The target was the probable transcriptional regulator WhiB7 from Mycobacterium tuberculosis.

Target sequence: MSVLTVPRQTPRQRLPVLPCHVGDPDLWFADTPAGLEVAKTLCVSCPIRRQCLAAALQRAEPWGVWGGEIFDQGSIVSHKRPRGRPRKDAVA

Starting nanobody sequence: QVQLQESGGGLVQAGGSLRLSCAASGYTSSIIRMGWYRQAPGKEREFVAAITRRGRTKYADSVKGRFTISRDNAKNTVYLQMNSLKPEDTAVYYCAALGPDGPLAHKYWGQGTQVTVSS

Here is the predicted structure of the unmutated complex.
């Protein structure tokens, strides 16, 4: 989406107040685990979280938190590798 | 309406250095991240380096330790210092700027500057 030259602002229903628009946008590019977890947590309540995630995947984002997920070179990553099920590392 | 102008490209011997510049103009207050991508003949454009408004940086693994991105906040200009250049660094280097925009961030691109590293 372009951030340039929107001649008319529509009602807030099209662009609700998003967590990443409040405060410091650099938090979503944090280089510490604690900063990244804060950004991910704030994204949980984002009303467009799923759309944001899909777009970031399509763009192959090189870094940052998008749609509640940490990106590295177009892929979603975490500090503990895919944490879907304890089976992967045999330890819960 | 963000315009990006690259400069500083050229021909350099392997092992040499080059410094690229990218000046942003227009509605620059909307920019949250600037950086560099490159495209070699026959390849897709790839990420090189980026820097946020407050100076956080990210580098592609292939350039880490050799390239340094920096920013002059007053001039909305970013620089890419490229050291220990290799023939595989040969590419058109594109400046990119990222602005905040709902679910889809938008990247603005410069026209590119050629970097050629001879052996």
């Amino acid at each position: 989406m372009s951030v340039l030259t929107v001649p008319r602002q529509t009602p807030r229903q099209r662009l609700p107040v998003l967590p990443c628009h409040v405060g410091d946008p650099d938090l979503w590019f944090a280089d510490t685990p604690a900063g990244l977890e804060v950004a991910k947590t704030l994204c949980v309540s984002c009303p467009i979280r799923r759309q944001c995630l899909a777009a970031a995947l399509q763009r192959a984002e090189p870094w940052g938190v998008w749609g509640g997920e940490i990106f590295d070179q177009g892929s979603i990553v975490s500090h503990k590798r895919p944490r879907g099920r304890p089976r992967k590392d045999a330890v819960a | 309406q963000v315009q990006l102008q690259e400069s500083g490209g050229g021909l350099v011997q392997a092992g040499g250095s080059l410094r690229l510049s990218c000046a942003a103009s227009g509605y620059t207050s909307s920019i949250i991240r600037m950086g560099w991508y490159r495209q070699a003949p026959g390849k897709e454009r790839e990420f090189v380096a980026a820097i946020t408004r407050r100076g956080r940086t990210k580098y592609a693994d292939s350039v880490k330790g050799r390239f340094t991105i920096s920013r002059d906040n007053a001039k909305n200009t970013v620089y890419l210092q490229m050291n220990s250049l290799k023939p595989e660094d040969t590419a058109v280097y594109y400046c990119a700027a990222l602005g905040p925009d709902g679910p889809l961030a938008h990247k603005y691109w410069g026209q590119g500057t050629q970097v050629t590293v001879s052996s």

All structures and binding outcomes came from computation rather than measurement.

The first mutant, I to M at position 32 in CDR1, was predicted to bind about as well as the starting design, which remained the reference (the best design so far). The side chain left target F29 for target M1, the pose shifted, and binder P103 gained backbone hydrogen bonds to the target's N-terminal segment, with no evident net benefit.

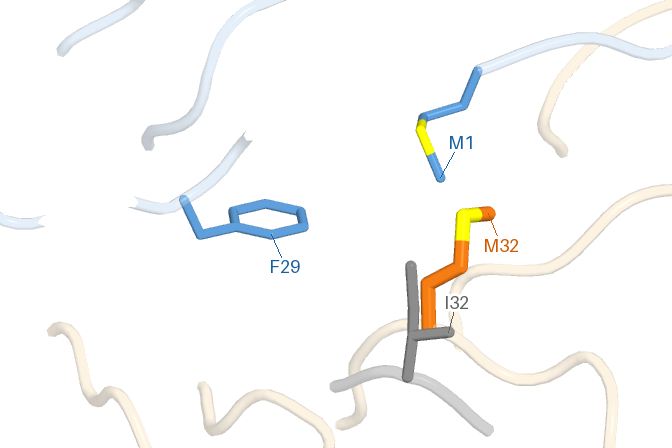
I to M at position 32, with the old side chain in gray, the new one in orange, and target M1 and F29 in blue. Dashes in these pictures mark polar contacts in a single prediction; the description keeps to bonds found in a majority of the models.

K to R at position 107 in CDR3 was computed to be beneficial and gave a new reference. Lysine had only grazed target R59, whereas arginine lay against it and hydrogen-bonded to its backbone. These contacts apparently outweighed the closeness of two positive charges.

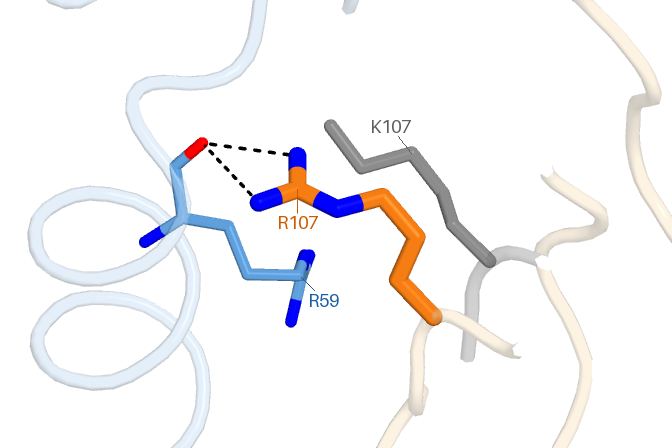
K to R at position 107, with target R59.

Swapping R to I at position 56 in CDR2 left predicted binding about the same, and the reference stood. Salt bridges to target D26 and D31 and contact with F29 gave way to packing against D26 and W63. Binder R54 formed a new salt bridge to target D26, perhaps compensating.

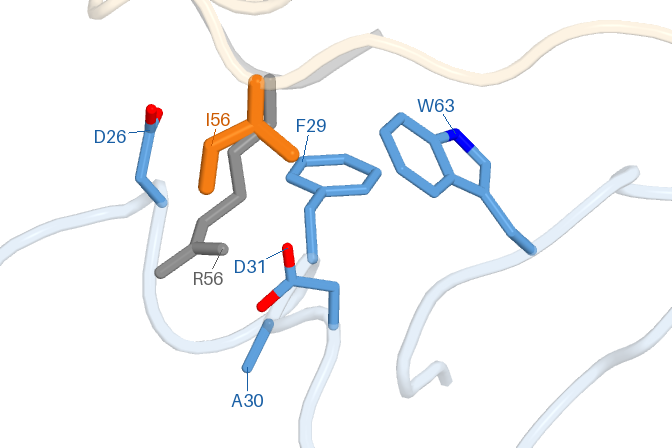
R to I at position 56, with target D26, F29, A30, D31 and W63.

Within CDR1, R to K at position 33 did not appreciably alter modelled affinity and was not kept. Lysine preserved the salt bridge to target E61 and the contacts with F29 and W63, trading P62 for W66, so it seemed to fill the same role.

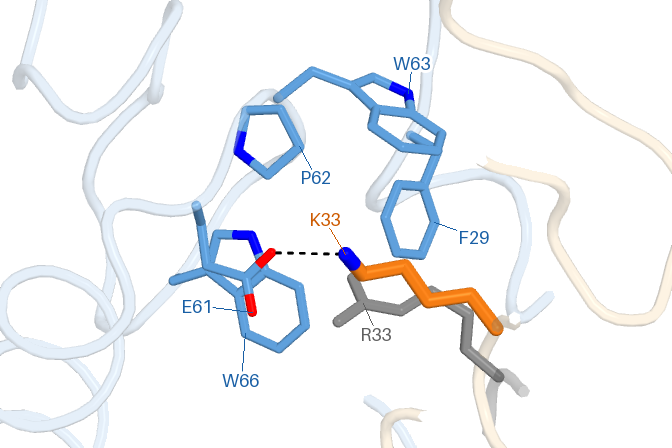
R to K at position 33, with target F29, E61, P62, W63 and W66.

A step combining R to L at position 33 with G to L at 102 and L to I at 104, the latter two in CDR3, was predicted to be binding-neutral and was set aside. Binder L33 lost the bridge to target E61 but still met F29 and W63. Binder L102 newly reached target P16 and L18, while I104 exchanged target I48 and C52 for A55. Gains and losses may have cancelled.

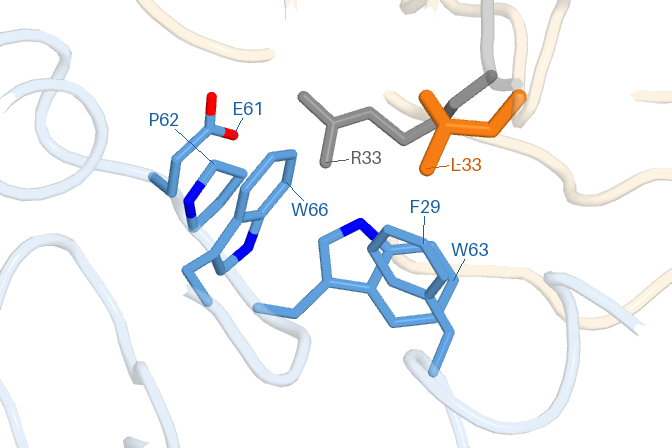
R to L at position 33, with target F29, E61, P62, W63 and W66.

Given I to L at position 32, R to K at 54 in CDR2 and A to E at 105 in CDR3, the variant was expected to fall short of the reference and was dropped. Binder L32 moved from target F29 to P25, and K54 kept the salt bridge to target D24 but no longer packed against it. Binder E105 lost a backbone hydrogen bond to target R59 and put a charge against target W66, a plausible cost that this step did not isolate.

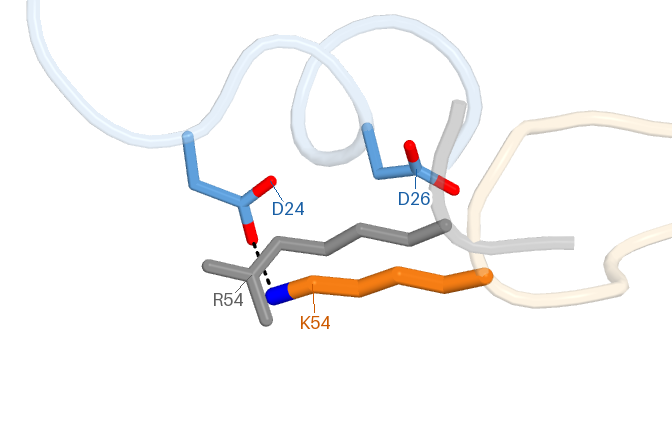
R to K at position 54, with target D24 and D26.

The mutant with P to W at position 100 in CDR3 was predicted to bind slightly more tightly and became the reference. Proline had made no consistent contact, whereas the broad indole rested on target C20 and H21, and binder P103 gained a backbone hydrogen bond to that histidine. The wider footprint probably explained the small gain.

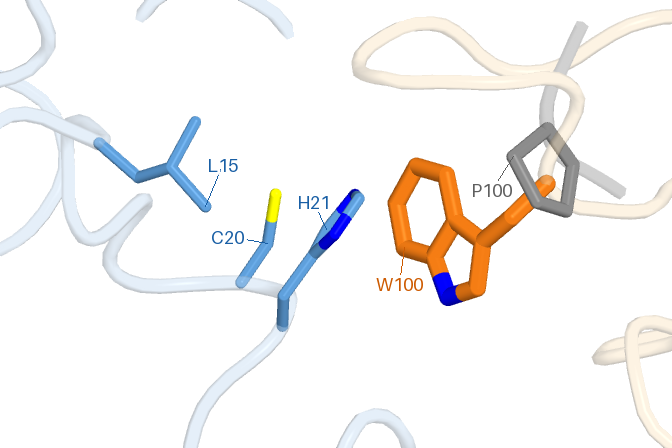
P to W at position 100, with target L15, C20 and H21.

T to R at position 52 in CDR2, P to L at 103 and R to Y at 107 were together computed to be detrimental and were discarded. Binder R52 gave up threonine's hydrogen bond to target D26 for one to the F29 backbone and a salt bridge to D31, while binder R56 lost its hold on target D26 and F29. Binder L103 left target I48 for L15, P16 and L18, and Y107 hydrogen-bonded to target E61 instead of the R59 backbone. Crowding around position 52 was one possible cause.

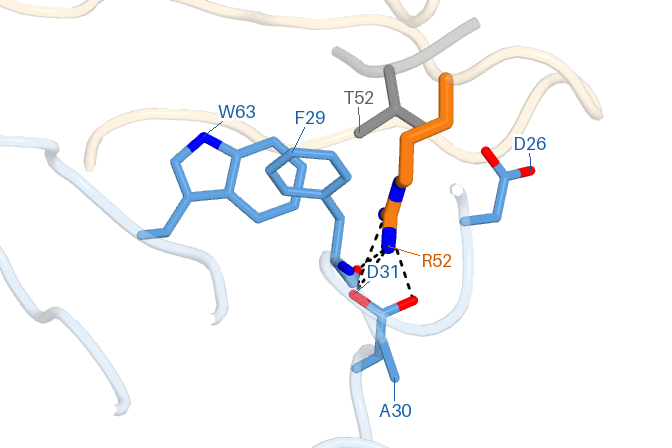
T to R at position 52, with target D26, F29, A30, D31 and W63.

Changing I to L at position 32, W to Y at 100 and H to K at 106 produced a weaker predicted binder, so the reference was retained. Binder L32 met target F29 rather than P25, and Y100 still covered target C20 and H21, adding a hydrogen bond to the C20 backbone. Position 106 made no lasting contact in either form. Binder R56 lost its bridge to target D26, but the contacts did not clearly explain the decline.

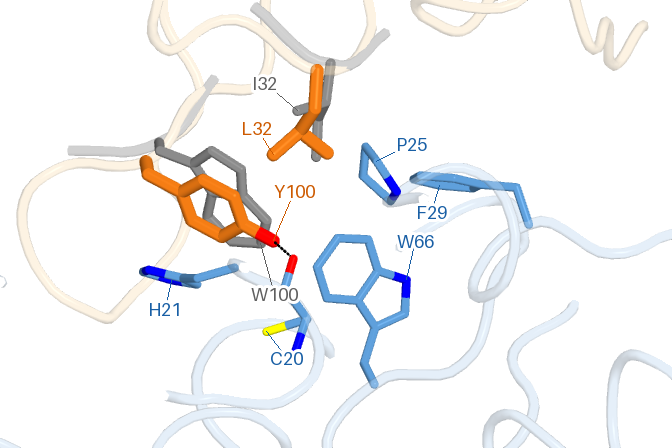
W to Y at position 100 and I to L at 32, with target C20, H21, P25, F29 and W66.

Within CDR2, R to L at position 53 left modelled affinity essentially unchanged and was not adopted. Both side chains only brushed target P25 and D26, suggesting a peripheral position where charge mattered little.

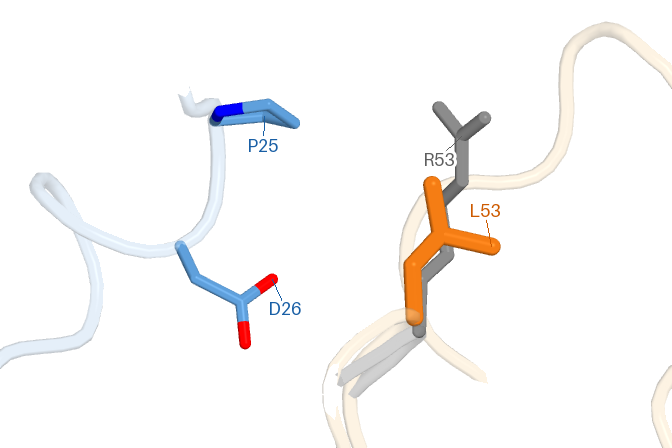
R to L at position 53, with target P25 and D26.

For this binder, T to K at position 52 was predicted to hinder binding severely and was rejected. Threonine had hydrogen-bonded to target D26 while nestling against F29 and W63. The mutant could not be placed reliably on the target, so its contacts were unknown, but a long, charged side chain probably did not fit there.

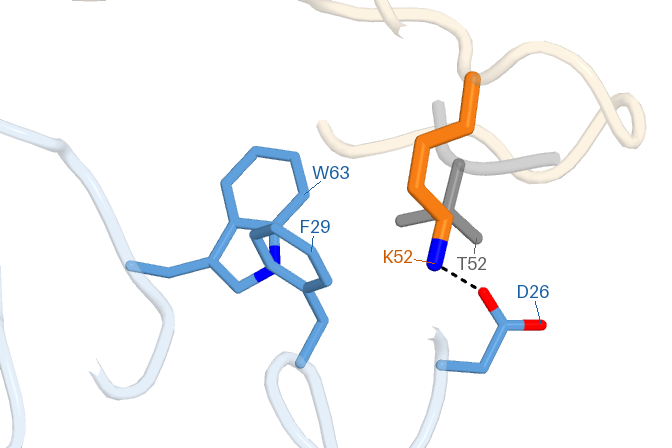
T to K at position 52, with target D26, F29 and W63.

With T to I at position 57 in CDR2, P to L at 103 and R to W at 107, the variant was expected to trail the reference and was not pursued. Binder I57 lost a marginal contact with target W63, and L103 added contacts with target L15, P16 and L18. Binder W107 still lay against target R59 but lacked the hydrogen bond to its backbone. That loss may have contributed, as may the separation of binder R56 from target D26 and the approach of binder K58 and K64 to the similarly charged target R83.

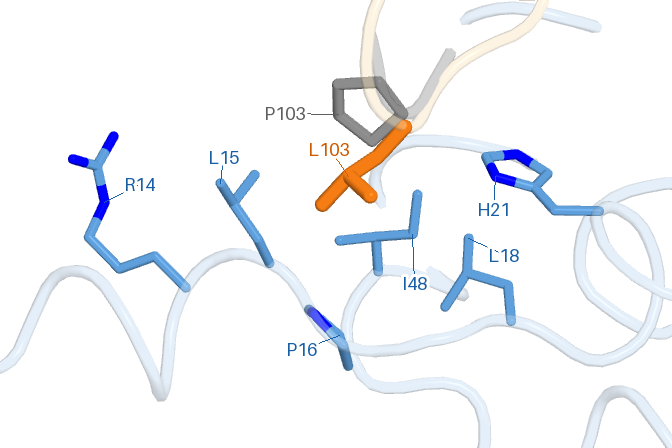
P to L at position 103, with target R14, L15, P16, L18, H21 and I48.

The single mutant I to L at position 32 was predicted to bind just as the reference did and did not replace it. Both hydrophobic isomers rested against target P25, consistent with their being interchangeable there.

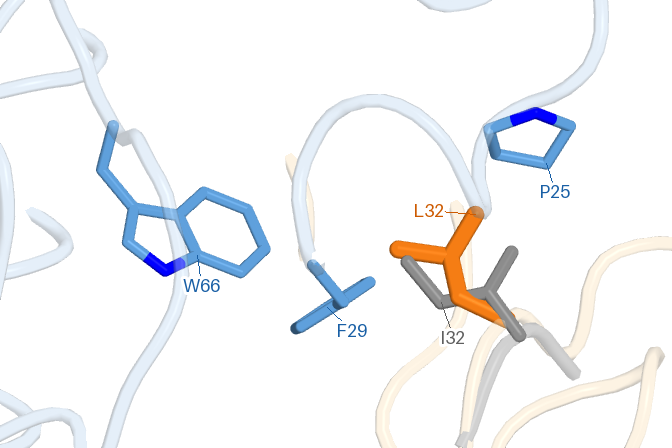
I to L at position 32, with target P25, F29 and W66.

I to L at position 32, R to T at 33 and R to I at 56 were jointly computed to be beneficial, and all entered the reference. Binder L32 stayed on target P25, T33 kept target F29 and W63 while releasing E61 and P62, and I56 packed against target D26 and D31 without the former salt bridges. Binder R107 gave up its hydrogen bond and packing with target R59 and formed a salt bridge to E61, which the shorter residue 33 may have freed. The mutations at 32 and 56 had each been neutral alone, the latter in an earlier reference, but T33 was never tested alone, so none could be credited individually.

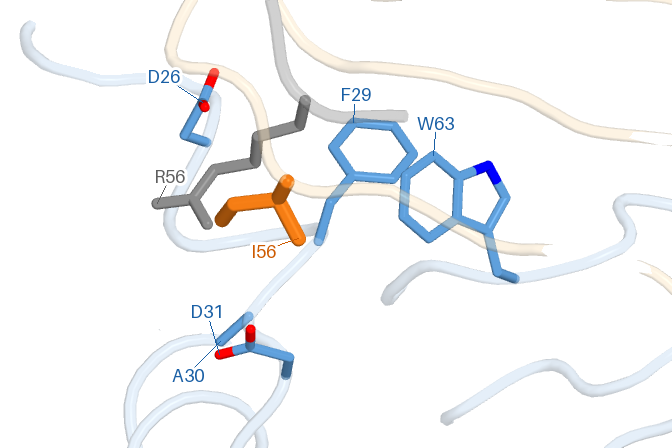
R to I at position 56, with target D26, F29, A30, D31 and W63.

Swapping T to A at position 52, L to M at 104 and R to K at 107 gave a comparable predicted binder, leaving the reference unchanged. Binder A52 touched only target W63, M104 retained target I48 and C52, and K107 preserved the bridge to target E61. Losing the hydrogen bond to target D26 was tolerated in this combination, suggesting that small size mattered more at position 52.

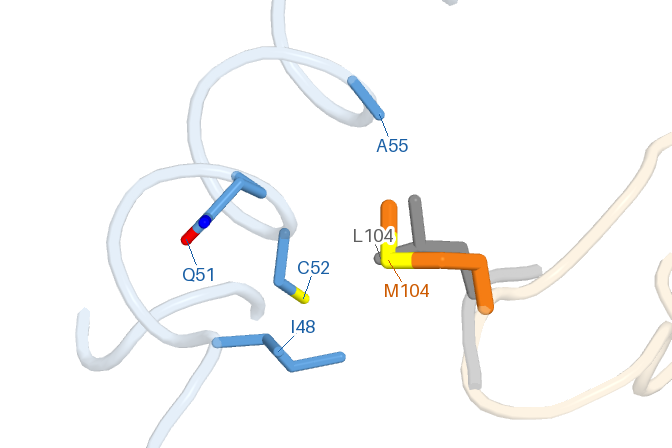
L to M at position 104, with target I48, Q51, C52 and A55.

The best design overall carried the new residues L32, T33, I56, W100 and R107. It was predicted to bind far better than the starting nanobody, and its interface was modelled with moderate confidence.

Final sequence: QVQLQESGGGLVQAGGSLRLSCAASGYTSSILTMGWYRQAPGKEREFVAAITRRGITKYADSVKGRFTISRDNAKNTVYLQMNSLKPEDTAVYYCAALGWDGPLAHRYWGQGTQVTVSS

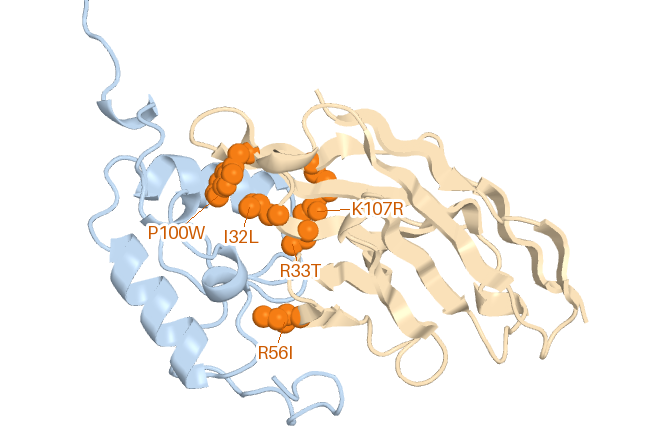
The final complex, with the target in pale blue, the binder in pale orange, and side chains that differ from the start as orange spheres.

Overall, the predictions favored a binder that covered target F29 and W63 with compact side chains at positions 33 and 52, although 33 also accepted longer ones. Around this center, the preferred design placed positive residues at 54, 58 and 107 opposite target D24, D72 and E61, and aliphatic residues at 32 and 56 against target P25, D26 and D31. CDR3 supplied nonpolar contacts, with W100 on target C20 and H21, L98 and A105 on target W66, and P103 and L104 around target I48. The clearest thing to avoid was a long, positive side chain at 52. Lysine at 54 or 106, tyrosine at 100, leucine at 103, glutamate at 105 and aromatic residues at 107 warranted milder caution, since they appeared only in combinations predicted to bind more weakly.